A tyrosine on one of the target's strands is the landmark of this site, with two binder helices gathered around it. The target is a DUF2147 domain-containing protein from Terriglobus, and the binder is a 66-residue helical minibinder.

Target sequence: MKRFFLVAALVCASSSLFAQAPSDIAGTWTTQTEVQGIAVNETCHMTETADGVLGGICETSGGKFKLTGKVAGTSVNFSHPANYQQEDMTVSFFGKLDEPTSITGSVDIQPLNAGGAFAMKKVGK

Starting binder: SPLPFSIEFIRRLLEDARRASDSGGPAILMAILRAIIRQLRYASGDDPEYQELRREFEEAFDRLNQ

Backbone model:
Amino acid sequence: MKRFFLVAALVCASSSLFAQAPSDIAGTWTTQTEVQGIAVNETCHMTETADGVLGGICETSGGKFKLTGKVAGTSVNFSHPANYQQEDMTVSFFGKLDEPTSITGSVDIQPLNAGGAFAMKKVGK
Amino acid sequence: SPLPFSIEFIRRLLEDARRASDSGGPAILMAILRAIIRQLRYASGDDPEYQELRREFEEAFDRLNQ
Repeated sequence: MKRFFLVAALVCASSSLFAQAPSDIAGTWTTQTEVQGIAVNETCHMTETADGVLGGICETSGGKFKLTGKVAGTSVNFSHPANYQQEDMTVSFFGKLDEPTSITGSVDIQPLNAGGAFAMKKVGK
Repeated sequence: SPLPFSIEFIRRLLEDARRASDSGGPAILMAILRAIIRQLRYASGDDPEYQELRREFEEAFDRLNQ
């Protein structure tokens, strides 16, 4: 009579310990941007796919523009077009996710060749 | 051209700045004007046309920035 007690320690690799990623980029963000020492503010409504593809709309003083971009780890990069006096420009944001509701980085505006720092704060879903 | 924009755009921008209220322009207009002034300072060298254009932009910016 062989008695083997197999104690199977069921280690649940539970992904449920963290039900929601705190770094969800999707939602409404206010942007405080300094361009050539001048404060320029935007409101961006971001969407995010499972693959970290960003979309949505930025509301600016010059109108509403579609944004496109990518999230990779803490790197948050996106751009939208702009227009002033029939001259097309591209506004590009190169950011880092500092906290779940905070992105900081640099902005570049081409072909104006201008830019500065920005900070974004999440204000809504 | 030593500037990233056409001369036609730059002159339209100057006209827009001159038409704007003395109480200040929109933030985006002010940011663009400052960027153009910076580029004119770097690009103008000894060219009298660009030196005069820079002066005109500086005057318009200073008036709006009161």

Every structure and binding effect here is a computer prediction, with nothing measured. Besides that tyrosine, Tyr84, the target offers nonpolar Val35, Ile38, Met89, Pro111 and Leu112, and polar Gln36, Gln85 and Glu87. Each round mutates the working design, meaning the best binder so far.

## Round 1: Leu29Val

Leu29, on the binder's second helix, packs against target Tyr84. With valine, binding is predicted to be much looser, and the mutation is dropped. No reliable pose emerges. The shorter, beta-branched side chain probably fits the ring poorly.

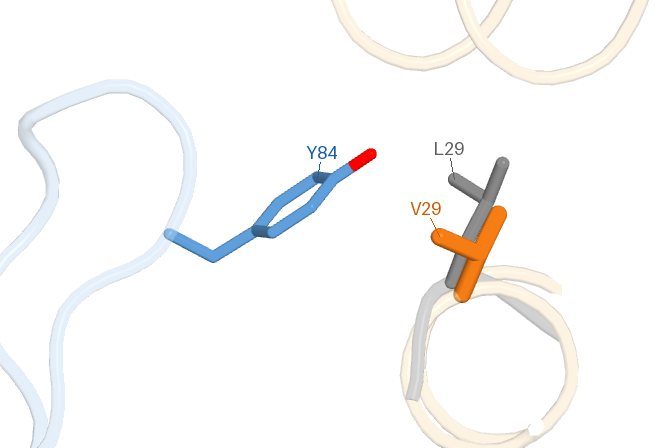
Leu29Val beside target Tyr84, with the old side chain gray, the new one orange and target residues blue. Dashes in these pictures mark polar contacts in a single prediction; the text counts only contacts that most of the models share.

## Round 2: Ser21Thr

Binder Ser21 sits in a loop without lasting target contact. With threonine, the modelled hold is essentially unchanged, so serine stays. Threonine makes no steady contact either, presumably leaving its extra methyl nothing to contribute.

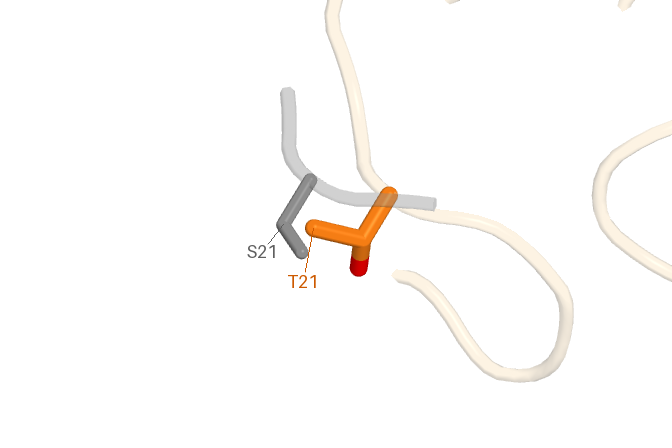
Ser21Thr, with no target residue near enough to draw.

## Round 3: Ala27Met

Ala27, on the second helix, only grazes target Ile38, Ala39 and Val40. Methionine is predicted to weaken binding and is not kept. It packs on target Ile38, but binder Met30 loses its own contact there, suggesting that the methionines compete for one surface.

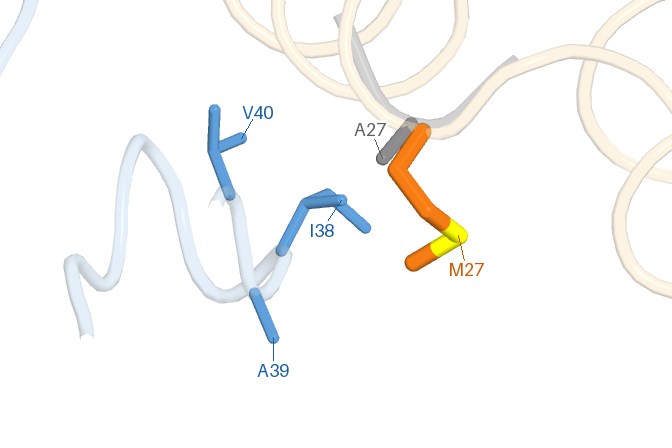
Ala27Met near target Ile38, Ala39 and Val40.

## Round 4: Ala31Gln

Ala31, one turn along, rests on target Val35 and Ile38. With glutamine, the computed association deteriorates sharply, so alanine remains. The model finds no dependable pose. A polar amide would likely shed water in this greasy patch without finding hydrogen-bond partners.

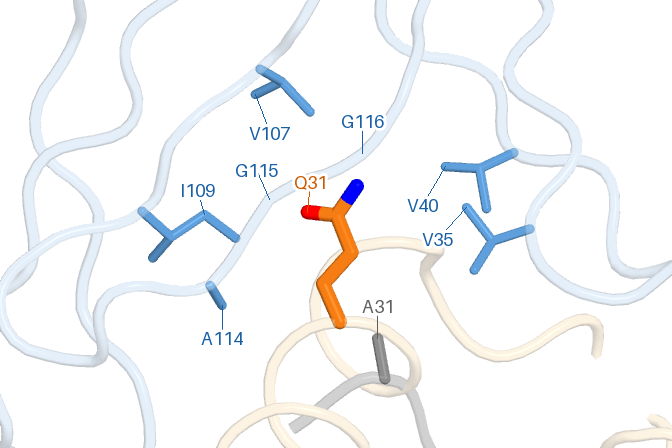
Ala31Gln among target residues including Val35, Val40, Ile109 and Ala114.

## Round 5: Leu29Asn

This round replaces binder Leu29, against target Tyr84, with asparagine. Predicted binding is far looser, and leucine stays. The complex cannot be placed with confidence. Asparagine has roughly leucine's shape, so the loss of nonpolar surface is a plausible cause.

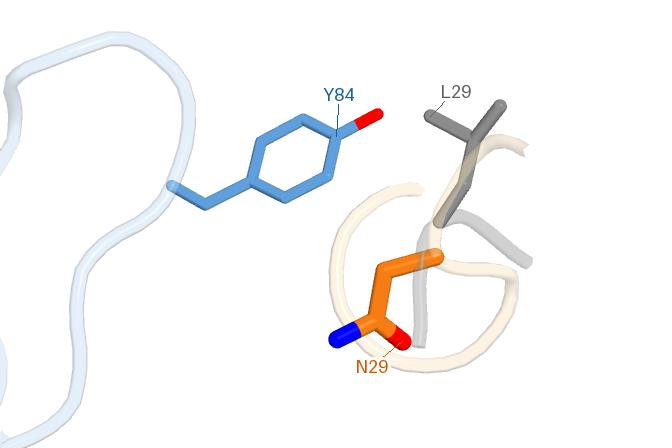
Leu29Asn laid onto the earlier design's pose, beside target Tyr84.

## Round 6: Arg38Ile

Arg38, late in the binder's second helix, hydrogen-bonds to target Gln36. With isoleucine, the predicted hold is about the same, and the working design stands. Isoleucine just brushes Gln36, and binder Ala35 stops packing on that residue. The hydrogen bond seems worth little, perhaps because water can replace it.

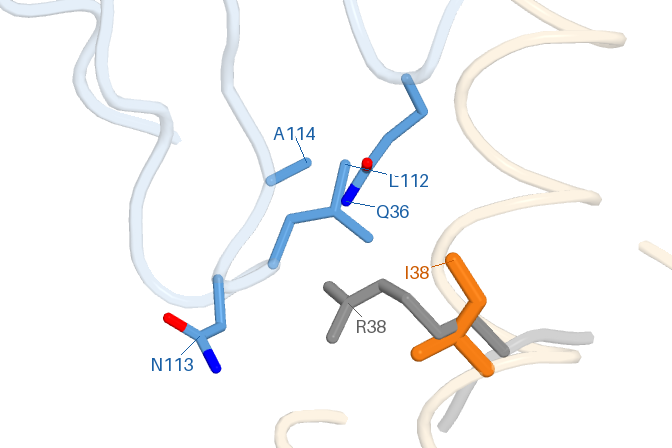
Arg38Ile near target Gln36, Leu112, Asn113 and Ala114.

## Round 7: Ala35Asp

Binder Ala35, also on the second helix, lies against target Gln36 and Leu112. Aspartate is expected to make binding much weaker and is discarded. No convincing pose remains. The position may have little spare room, and pressing a charge against leucine would add to the cost.

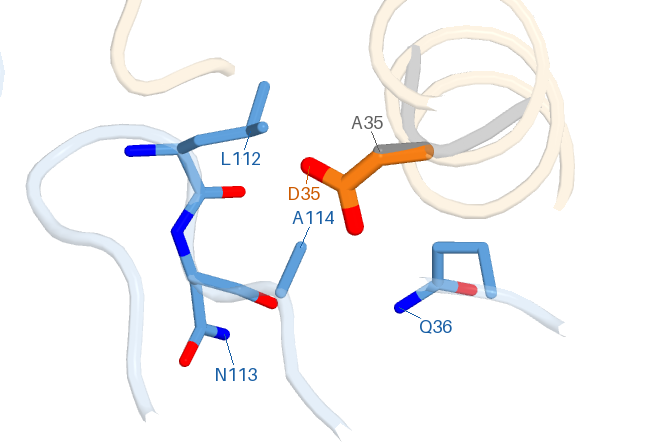
Ala35Asp laid onto the earlier design's pose, near target Gln36, Leu112, Asn113 and Ala114.

## Round 8: Phe9Ala

Phe9, on the binder's first helix, packs against target Tyr84, Gln85 and Glu87. With alanine, the modelled association improves, and this becomes the working design.

Ala9 touches only Glu87, but other binder residues adjust. Arg12 trades its hydrogen bond to the target's Gln85 backbone for a salt bridge with Glu87, Pro4 reaches target Leu112, and Ile32 reaches target Met89. The bulky ring may have been keeping its neighbours from settling onto the target.

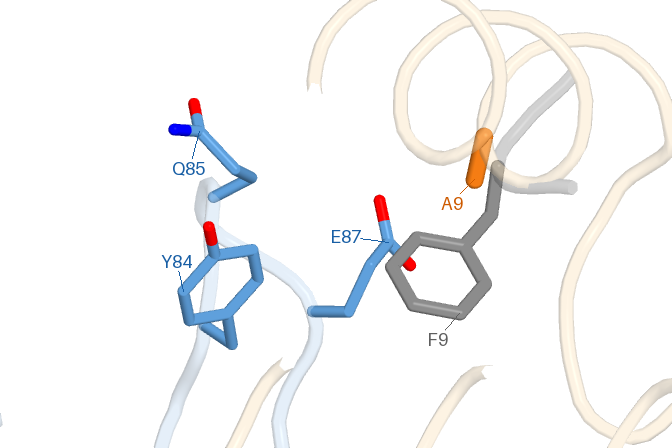
Phe9Ala beside target Tyr84, Gln85 and Glu87.

## Round 9: Ile32Val

Ile32, midway along the second helix, now spans target Tyr84, Met89 and Leu112. With valine, predicted binding is much looser, so isoleucine is retained. Valine keeps only the Leu112 contact. It is just one carbon smaller, but that reach appears necessary to bridge the hydrophobic cluster.

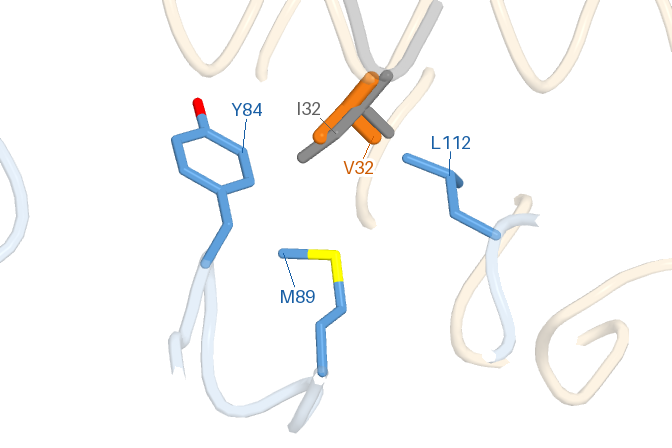
Ile32Val among target Tyr84, Met89 and Leu112.

## Round 10: Phe5Ile

Phe5, in the binder's N-terminal loop, packs on target Glu87, Met89, Pro111 and Leu112. With isoleucine, the computed hold loosens greatly, and the mutation is left behind. No trustworthy pose is found. Hydrophobicity alone seems insufficient where a broad, flat ring was covering the surface.

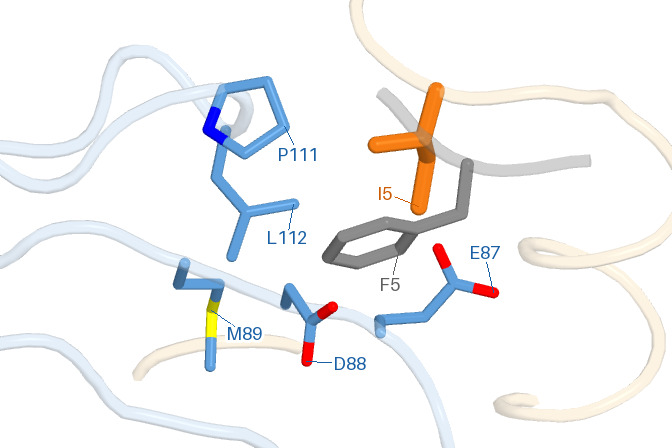
Phe5Ile near target Glu87, Asp88, Met89, Pro111 and Leu112.

## Round 11: Leu13Thr

Leu13, on the first helix, touches target Tyr84. Threonine is predicted to bind about equally well and is not adopted.

Thr13 still packs on Tyr84. Binder Ser6 gains hydrogen bonding to target Glu87, while Arg12 gives up its salt bridge and returns to the target's Gln85 backbone. Binder Pro4 and Phe5 lose touch with target Pro111. These gains and losses may roughly cancel.

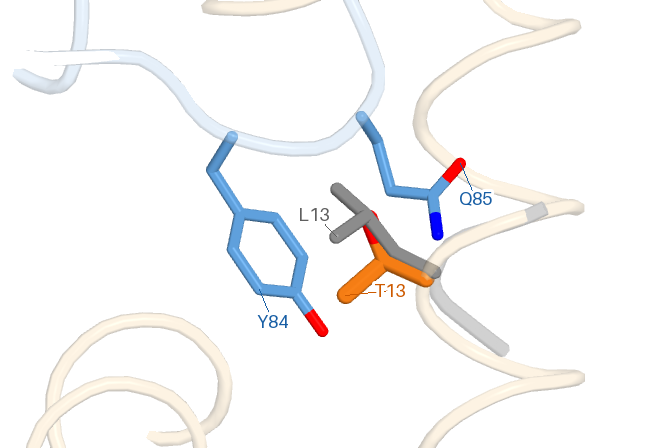
Leu13Thr beside target Tyr84 and Gln85.

## Round 12: Ala35Leu

Binder Ala35, against target Gln36 and Leu112, becomes leucine. The modelled association deteriorates badly, so alanine stays. There is no well-defined pose. Since both a charged and a nonpolar replacement fare poorly, lack of space is the simplest explanation.

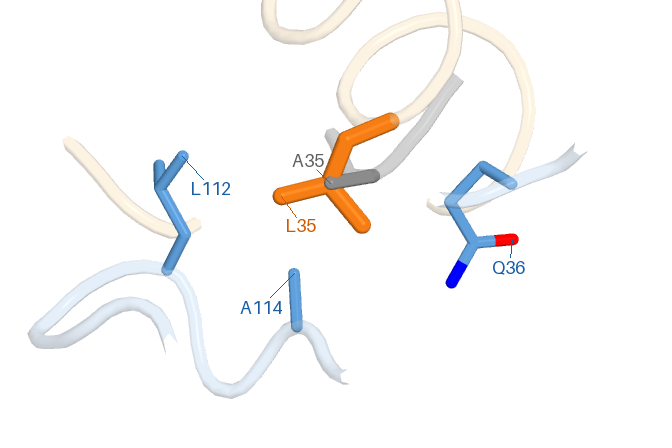
Ala35Leu near target Gln36, Leu112 and Ala114.

## Round 13: Arg38Ala

In the working design, binder Arg38 now hydrogen-bonds to the backbone of target Asn113. With alanine, predicted binding is on par, and arginine is left in place. Ala38 has no persistent target contact. Together with the isoleucine result, this suggests the side chain contributes little.

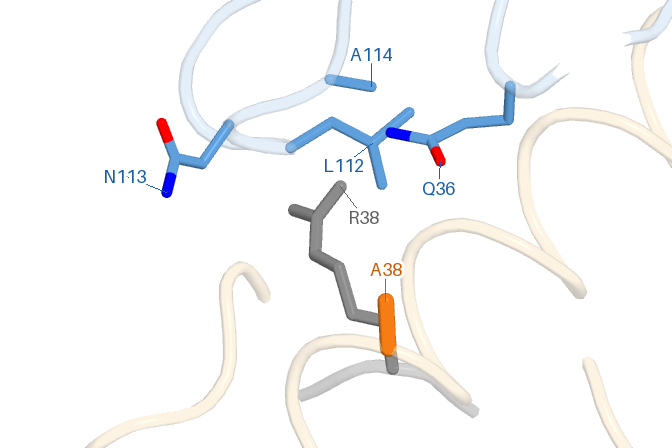
Arg38Ala near target Gln36, Leu112, Asn113 and Ala114.

## Round 14: Leu29Phe

Binder Leu29, packed against target Tyr84, becomes phenylalanine. The predicted hold loosens considerably, and leucine is kept.

Phe29 still packs on Tyr84. Binder Ala27 even gains contact with target Val40, as do binder Arg34 and Phe61 with target Ile38, so the contacts don't explain the loss. With valine and asparagine also faring badly, the position seems to need leucine's particular combination of shape and hydrophobicity.

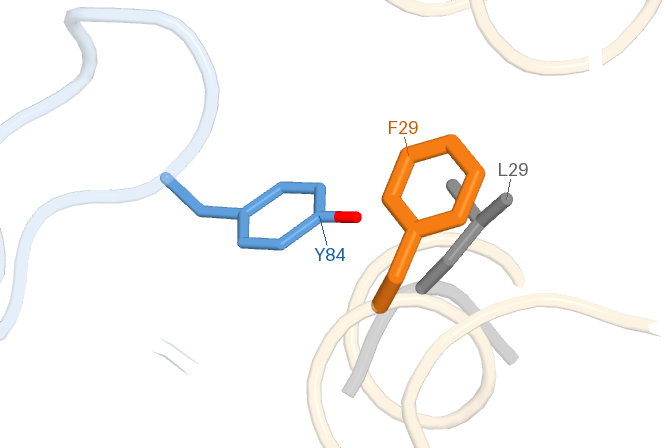
Leu29Phe beside target Tyr84.

## Round 15: Arg34Met

Arg34, on the second helix, packs on target Gln36 and hydrogen-bonds to its backbone. Methionine leaves the expected binding about equal and is not carried forward.

Met34 keeps the packing without the hydrogen bond. Binder Phe61 picks up target Ile38, while binder Pro4 loses target Pro111 and binder Ala35 loses Gln36. Arginine's long nonpolar stem may be its useful part here, which methionine can imitate.

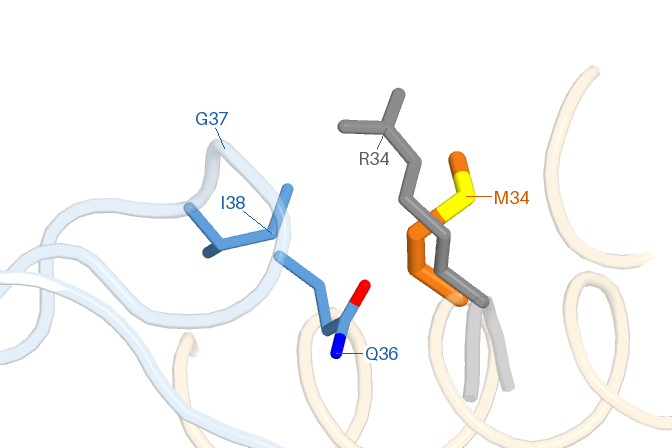
Arg34Met beside target Gln36, Gly37 and Ile38.

## Round 16: Ala31Ile

In the working design, binder Ala31 packs only on target Val35. With isoleucine, the computed association improves, and the mutation is kept.

Ile31 packs on both Val35 and Ile38 of the target. Binder Ile28 gains target Met89, binder Arg34 gains target Ile38, and binder Ala35 swaps its packing on target Gln36 for a backbone hydrogen bond. Isoleucine probably fills nonpolar space that alanine left empty, which points to polarity rather than bulk as glutamine's problem.

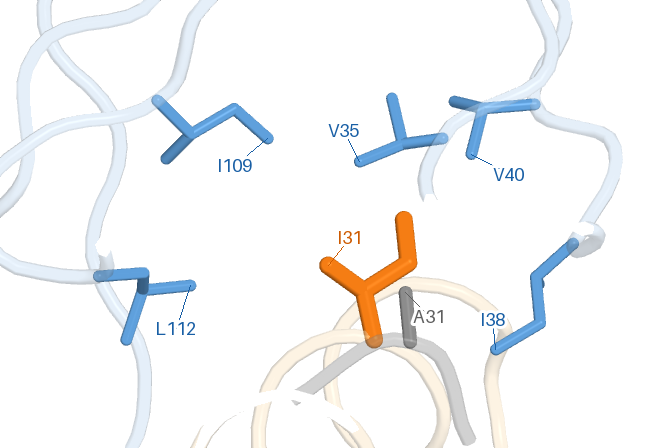
Ala31Ile among target Val35, Ile38, Val40, Ile109 and Leu112.

## What this target wants

The best design carries Phe9Ala/Ala31Ile. It has a confidently modelled interface and is predicted to bind far better than the starting binder.

Final binder: SPLPFSIEAIRRLLEDARRASDSGGPAILMIILRAIIRQLRYASGDDPEYQELRREFEEAFDRLNQ

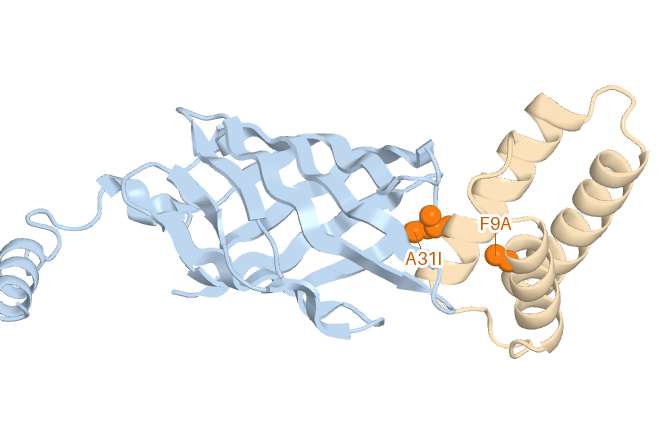
The final complex, with the target pale blue, the binder pale orange and the side chains that differ from the start shown as orange spheres.

The predictions favor a closely fitted nonpolar core. On the binder, that means leucine at 29 against target Tyr84, isoleucine at 32 spanning target Tyr84, Met89 and Leu112, and isoleucine at 31 on target Val35 and Ile38. They also favor phenylalanine at 5, over target Met89, Pro111 and Leu112, and a small side chain, alanine, at both 9 and 35.

The surrounding positions look more forgiving, with binder residues 13, 21, 34 and 38 accepting the substitutions tried. Binder Asp16 hydrogen-bonds to target Tyr84 and Gln85, and binder Gln39 to the target's Leu112 backbone, but neither is tested.

The predictions argue against polar side chains at binder positions 29 and 31, added bulk at 27 or 35, and shortening 32. Even apparently conservative hydrophobic swaps at 5 and 29 are predicted to be costly.